Q: The target is a SpoVG family protein from Eubacteriales, or possibly one domain of it: MIDRENATVKAYASVNLGGEFVIKDIAVVDGQKGLFARMPFRSYKSSDGETKYSDIAFAITDSARHSIEDAVIGAYREALGESKDESPTQSM
The starting design is an 88-residue minibinder: ETIIIIIRFPNGRFVFVASSPEVARRAARAFPNLGRAVIRIVRRRSGLYVVVVYLDDDDDDDERERAEEMSDEMLRAIAEVLRARRRQ

In silico complex, binder last:
């Protein structure tokens, strides 16, 4: 069973890989153990009628997975700090 | 070495995180034509440049879809800038 009901999506990220590829729709998720990055996926119905999920893009090594996640979470924290610090006095 | 990550929030705001001031300035210039976009460039202690873009309007669903399209156009424009900087 996938624990997706307990997760809250805080933002989406697009990551440029090596200046040549972009992975879009990486979700920044606030899980029970903190923030993590969830790779883009799609849903489909199995023959049983249950909804199943398949990643559209994913890392095939642990090193790549951690690097993508660290970059996405780090960028999210930078972005969040700007949103918190600046937003209260926007135009009226 | 050039890092470009776009963070898109549910309220239609998105933020670029870039390691290059040239990329940050190009990102900021890609959105001036809409009249409702508010754009800020901030240099963080980490040395990273953060470009904040959001529409200065309510949370209309059409505005959110438009912000997503702008984010894609921005990403393509930045990619073209990066390609143009490569040696020919």
């Amino acid at each position: 069973m996938i624990d997706r009901e307990n997760a809250t999506v805080k933002a989406y990220a697009s990551v440029n890989l090596g200046g040549e590829f972009v992975i879009k729709d990486i979700a920044v998720v606030d899980g029970q153990k903190g923030l993590f990055a969830r790779m883009p996926f799609r849903s489909y119905k199995s023959s049983d009628g249950e909804t199943k999920y398949s990643d559209i893009a994913f890392a095939i090594t642990d090193s790549a997975r951690h690097s993508i996640e660290d970059a996405v979470i780090g960028a999210y924290r930078e972005a969040l700090g700007e949103s918190k610090d600046e937003s209260p006095t926007q135009s009226m | 070495e050039t890092i470009i990550i776009i963070i898109r929030f549910p309220n239609g705001r998105f933020v670029f995180v870039a390691s290059s001031p040239e990329v940050a300035r190009r990102a900021a210039r890609a959105f001036p034509n809409l009249g409702r976009a508010v754009i800020r460039i901030v240099r963080r202690r980490s040395g990273l440049y953060v470009v904040v873009v959001y529409l200065d309007d309510d949370d209309d669903d059409d505005e959110r879809e438009r912000a997503e399209e702008m984010s894609d156009e921005m990403l393509r424009a930045i990619a073209e800038v990066l390609r143009a900087r490569r040696r020919q």
Where is the site?

A: It spans the target's strand from K10 to L17, the neighbouring stretch to D25, and the helical surface from S67 to S83. All structures and binding effects here are model predictions, not experimental findings.

Q: What happens with I4->V and I7->V in the binder's first strand, plus R13->K in its second?

A: Predicted binding is essentially unchanged. These mutations preserve hydrophobicity and charge, and neither this design nor the start has a reliable placement on the target. The start remains the current lead.

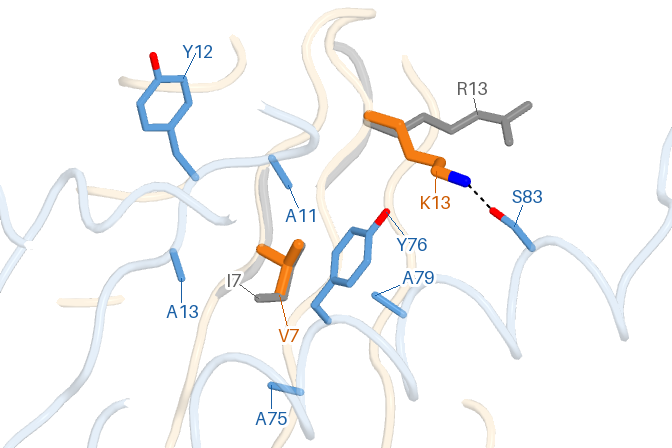
Binder I7->V and R13->K near target Y12, Y76 and S83, with old side chains gray, new ones orange and target residues blue. Dashes in these pictures mark polar contacts in a single prediction; the text goes by what most predictions agree on, which may be fewer bonds.

Q: And R13->F and V15->I in the second strand, with S46->L in a loop?

A: They are predicted to weaken binding and are dropped. All three add hydrophobic bulk, but the pose stays uncertain, so contacts offer no explanation.

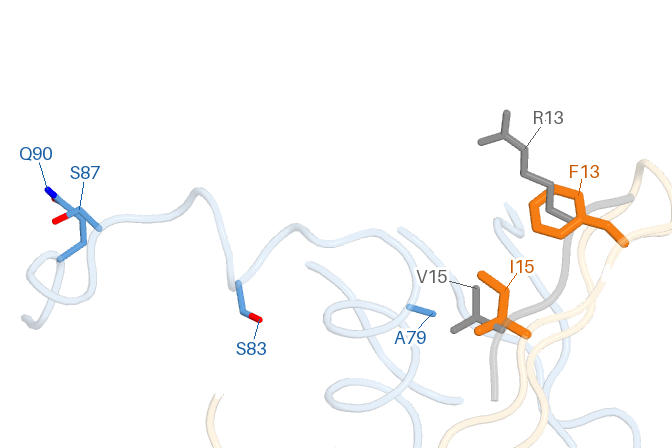
Binder V15->I and R13->F near target A79 and S83.

Q: What about P10->I in a loop, V15->S, and R44->L in the third strand?

A: Predicted binding is reduced, so the start stays. The design gives up a rigid proline and a positive charge, but with no dependable pose the cause is unclear.

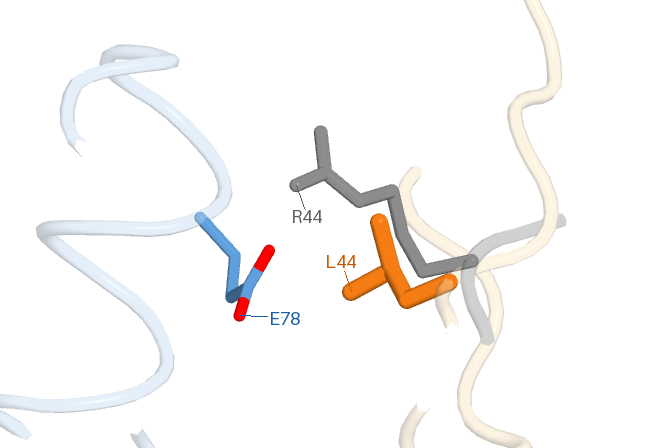
Binder R44->L near target E78, with the old binder overlaid on the new pose.

Q: Suppose F9->Y in the first strand joins V42->A and R44->H in the third?

A: Predicted binding is weaker, and none is kept. Position 9 gains a hydroxyl and the other two shrink, with still no settled interface to interpret.

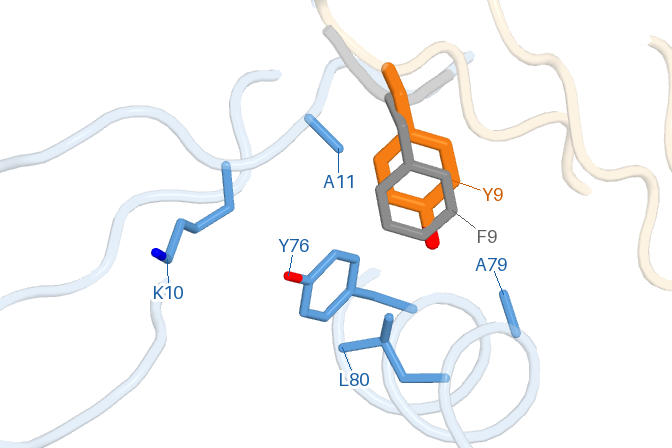
Binder F9->Y near target A11, Y76 and L80.

Q: How do T2->E near the N-terminus, I6->L in the first strand and A79->S in the second helix fare?

A: Together they are predicted to strengthen binding, and this becomes the current lead. A defined pose appears. Binder L6 hydrogen-bonds backbone to backbone with target S14, as paired strands do, and the new hydroxyl of binder S79 bonds to target N16. Binder E2 makes no lasting contact. The hydroxyl may help anchor the helix, but no mutation can be credited individually.

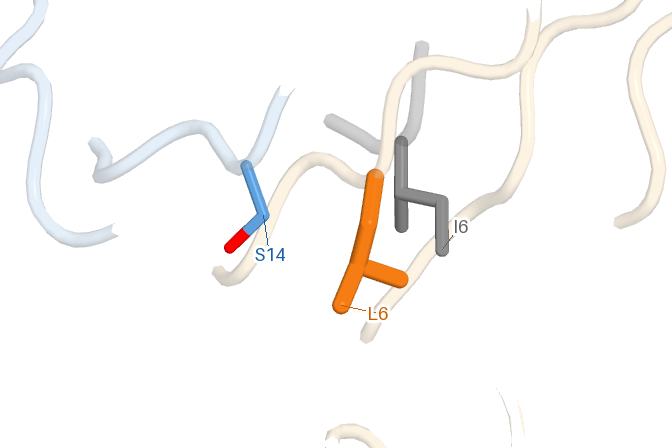
Binder I6->L beside target S14.

Q: What comes of E1->K at the N-terminus, R44->A, and D72->R in the second helix?

A: Predicted binding is reduced, the pose becomes uncertain, and the current lead stands. Binder E1 has no stable contact to lose, but R44 forms salt bridges with target E78 and E86, and D72 with target K24. Alanine cannot pair with the glutamates, and arginine would face lysine with a like charge, so lost charge complementarity is a plausible cause.

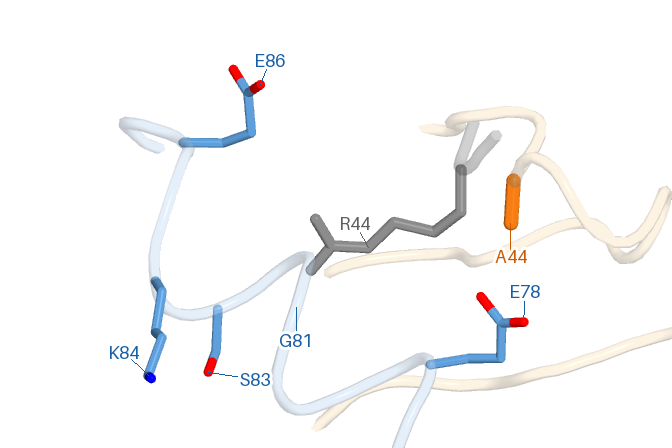
Binder R44->A near target E78 and E86.

Q: And I4->V alone?

A: Predicted binding is improved, and V4 is carried forward. Either residue packs against target N16 and shares a backbone hydrogen bond with it, so the contacts do not explain the gain. This mutation also appears in the first design with no net effect, although there it has companions and no defined pose.

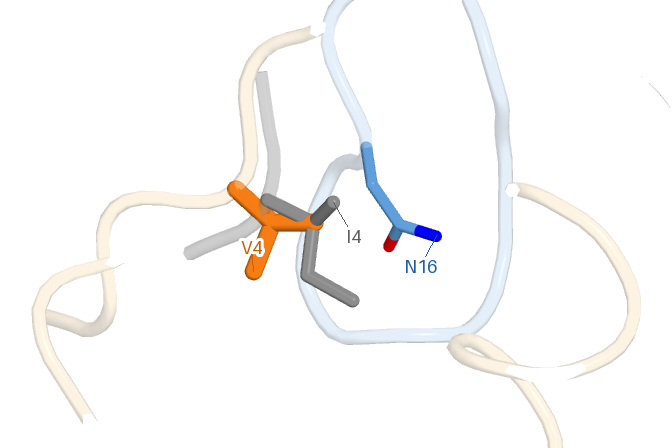
Binder I4->V beside target N16.

Q: What about I7->N, R44->N, and L48->I in the fourth strand?

A: This design is predicted to weaken binding greatly and is discarded, with no reliable pose left. In the current lead, binder I7 sits against target A13, A75, Y76 and A79, a largely nonpolar patch where an amide would probably lack partners. Binder R44 and L48 both touch target E78, and asparagine cannot keep the salt bridge. Any of these could contribute.

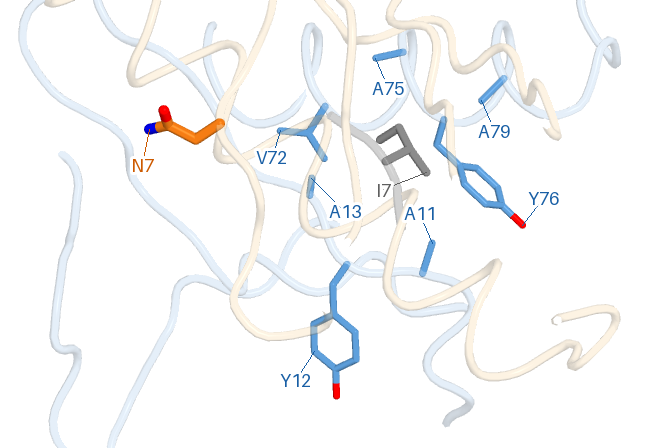
Binder I7->N near target A13, A75, Y76 and A79, with the variant overlaid on the earlier pose.

Q: How about R43->Y and V50->A, in the third and fourth strands, with S79->K?

A: Predicted binding is much weaker, the placement is no longer clear, and the current lead holds. Binder R43 has no regular target partner, while V50 rests against target E78, which alanine may not reach. Binder S79 bonds to target N16 and lies against G19, perhaps leaving too little room for lysine.

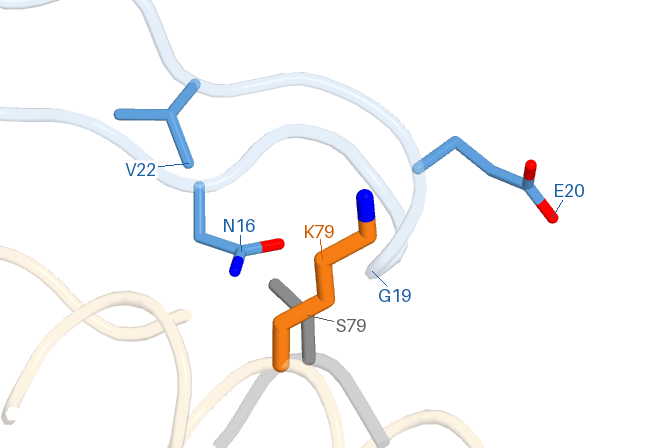
Binder S79->K near target N16 and G19.

Q: What does S46->H do by itself?

A: It sharply reduces predicted binding, so serine stays. Binder S46 hydrogen-bonds to target E78, whereas histidine finds no consistent contact. Binder P10 also loses its packing against target K10. The short hydroxyl apparently reaches the glutamate from this loop in a way the bulkier ring cannot.

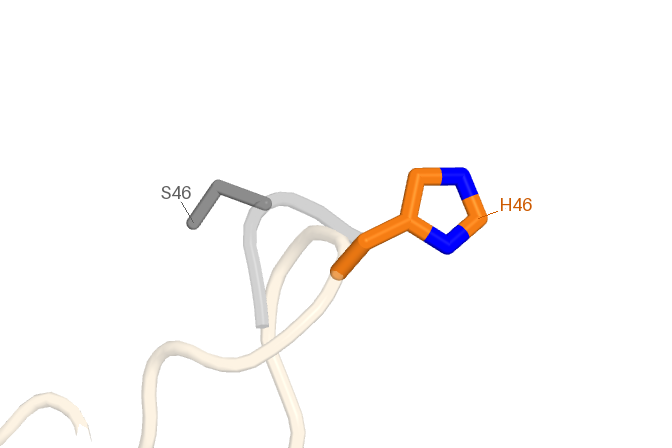
Binder S46->H, with the old binder overlaid on the new pose and no target residue close enough to draw.

Q: And I5->G in the first strand, R44->N, and Y49->E in the fourth?

A: Predicted binding is far weaker, with no trustworthy pose, and all three are dropped. Binder I5 packs against target V15, A71, V72 and A75. Glycine would empty that hydrophobic space and could loosen the strand. Binder R44's salt bridge to target E78 is again removed, while Y49 has no steady role at the interface. The effects cannot be separated.

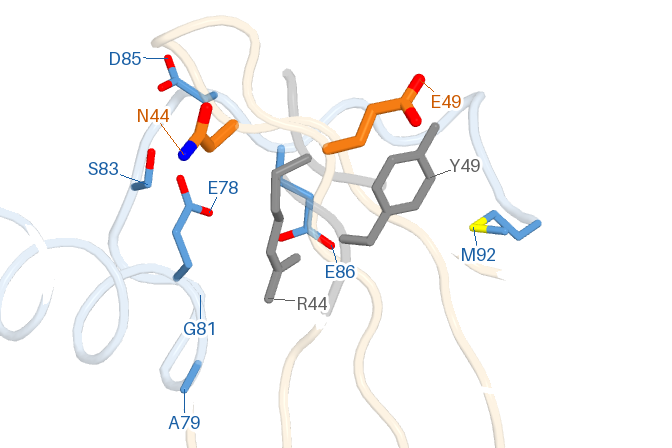
Binder R44->N and Y49->E near target E78 and E86, with the variant overlaid on the earlier pose.

Q: What about I5->V, S19->K in a loop, and L82->M in the second helix?

A: Predicted binding is stronger, making this the current lead. Binder V5 keeps isoleucine's partners, and position 19 stays off the interface. Flexible M82 extends leucine's contact with target G19 to N16 and G18. Binder E2 gains a backbone bond to target G18, and I3 gains packing on target V15 and L17. Binder V4 and P10 lose packing, and R8 loses its salt bridge to target D25. Better seating of the strand's beginning may outweigh those losses.

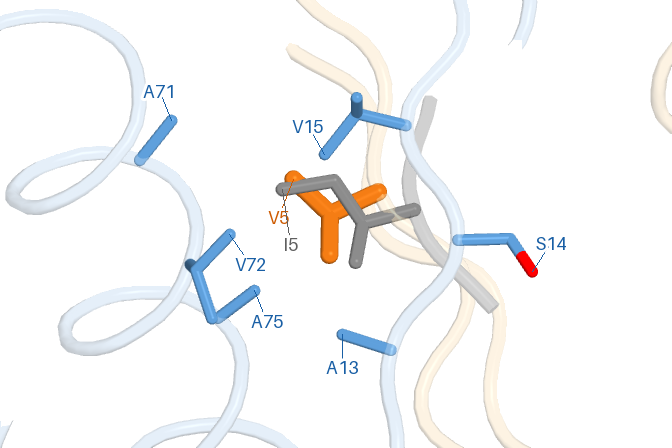
Binder I5->V near target V15, A71, V72 and A75.

Q: What if V5->I reverses just that mutation?

A: Predicted binding is greatly reduced, so valine stays. Binder I5 still touches target A71, V72 and A75 but loses V15, and binder I3 loses target V15, S67 and I68. Binder R8 regains target D25 and packs on Y12, without compensating. This isolates valine's advantage in the current lead: isoleucine's extra carbon probably keeps the strand's beginning from settling closely.

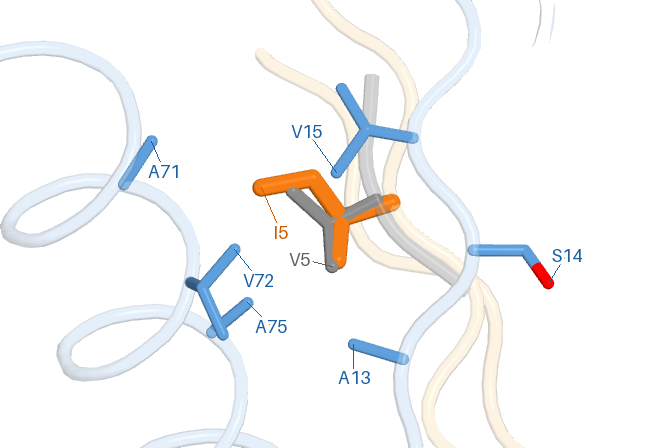
Binder V5->I near target V15, A71, V72 and A75.

Q: How do V15->A, R45->P in a loop and S71->R in the second helix fare?

A: They are predicted to strengthen binding, and all enter the current lead. Binder A15 only grazes target A79, where valine packs, and positions 45 and 71 have no steady contact before or after. Elsewhere, binder R13 gains a hydrogen bond to target S83, V42 meets target E82, and R8 packs on target Y12. Binder F9 and D72 lose packing on target A11 and K24, respectively. A small repositioning may be responsible, but its source is unresolved.

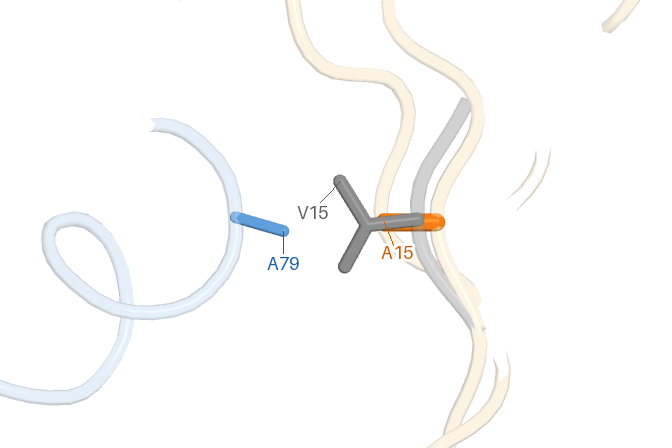
Binder V15->A beside target A79.

Q: And S46->H with L75->N and I78->T in the second helix?

A: Predicted binding is much weaker and the pose becomes doubtful, so none is retained. Histidine, already costly alone, replaces the serine that bonds to target E78. Binder L75 packs against target S14 and V22, and I78 just brushes target N16. Making both polar may add to the loss, though this design cannot show that.

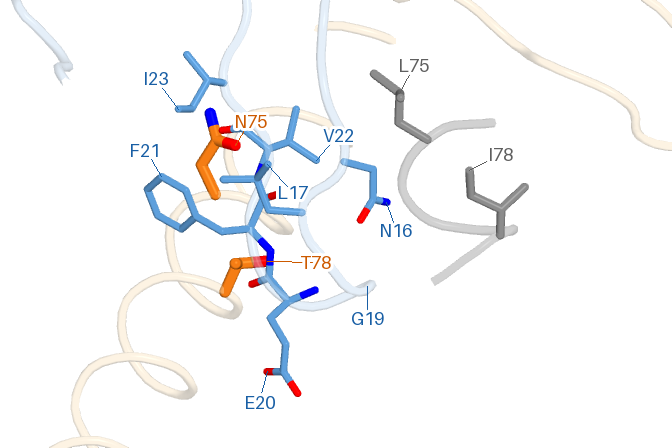
Binder L75->N and I78->T near target N16 and V22, with the variant overlaid on the earlier pose.

Q: What about R8->E in the first strand, D60->P in a loop, and L75->N?

A: Predicted binding is reduced, and the current lead stays. Binder E8 keeps the backbone bond to target Y12 but loses arginine's packing there and its salt bridge to target D25, which it may repel. Binder N75 still touches target V22 and bonds to S14, but the backbone bond to N16 goes. Position 60 remains off the interface. Binder V4, A15 and I78 gain packing, while E2 and I3 lose contacts, so the cost may be shared.

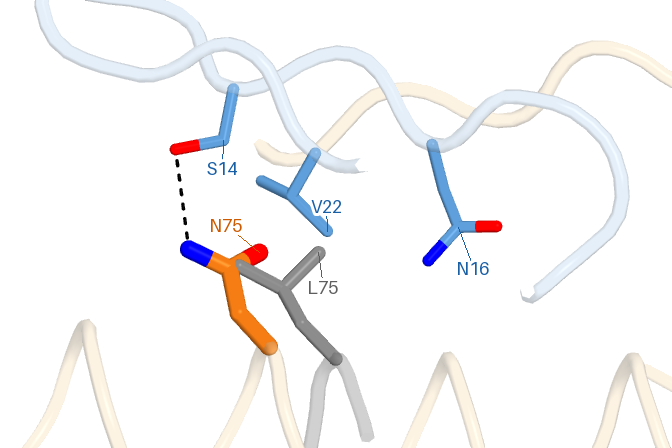
Binder L75->N near target S14, N16 and V22.

Q: Which design is best overall?

A: The one that adds V15->A, R45->P and S71->R to the earlier T2->E, I6->L, A79->S, I4->V, I5->V, S19->K and L82->M. Its predicted binding is far stronger than the start's, with a confidently modelled interface.
Its sequence is: EEIVVLIRFPNGRFAFVAKSPEVARRAARAFPNLGRAVIRIVRRPSGLYVVVVYLDDDDDDDERERAEEMRDEMLRAISEVMRARRRQ

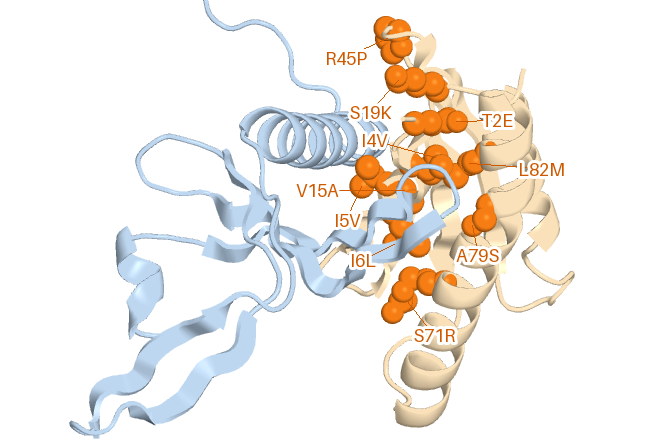
The final complex, with the target pale blue, the binder pale orange and side chains that differ from the start as orange spheres.

Q: What does this target want from a binder?

A: The predictions favor a strand whose backbone, at binder positions 2, 4, 6 and 8, pairs with target G18, N16, S14 and Y12. Hydrophobic binder residues I3, V5, I7 and F9 fill the space between the target's strand and helix, with valine preferred over isoleucine at 5.

Around target E78, they favor a small hydroxyl at binder 46, arginine at 44, and nonpolar L48 and V50. Along the binder's helix, they favor hydrophobic L75, small polar S79 and flexible M82. Charges are complementary, with binder E68 and D72 facing target K24, R8 facing D25, and R86 facing E20.

The clearest things to avoid are histidine at 46 and isoleucine at 5, each tested alone. Designs with glycine at 5, asparagine at 7 or 75, lysine at 79, reversed charges at 8 or 72, or a replacement for R44 also have weaker predicted binding, though that evidence comes only from combined mutations.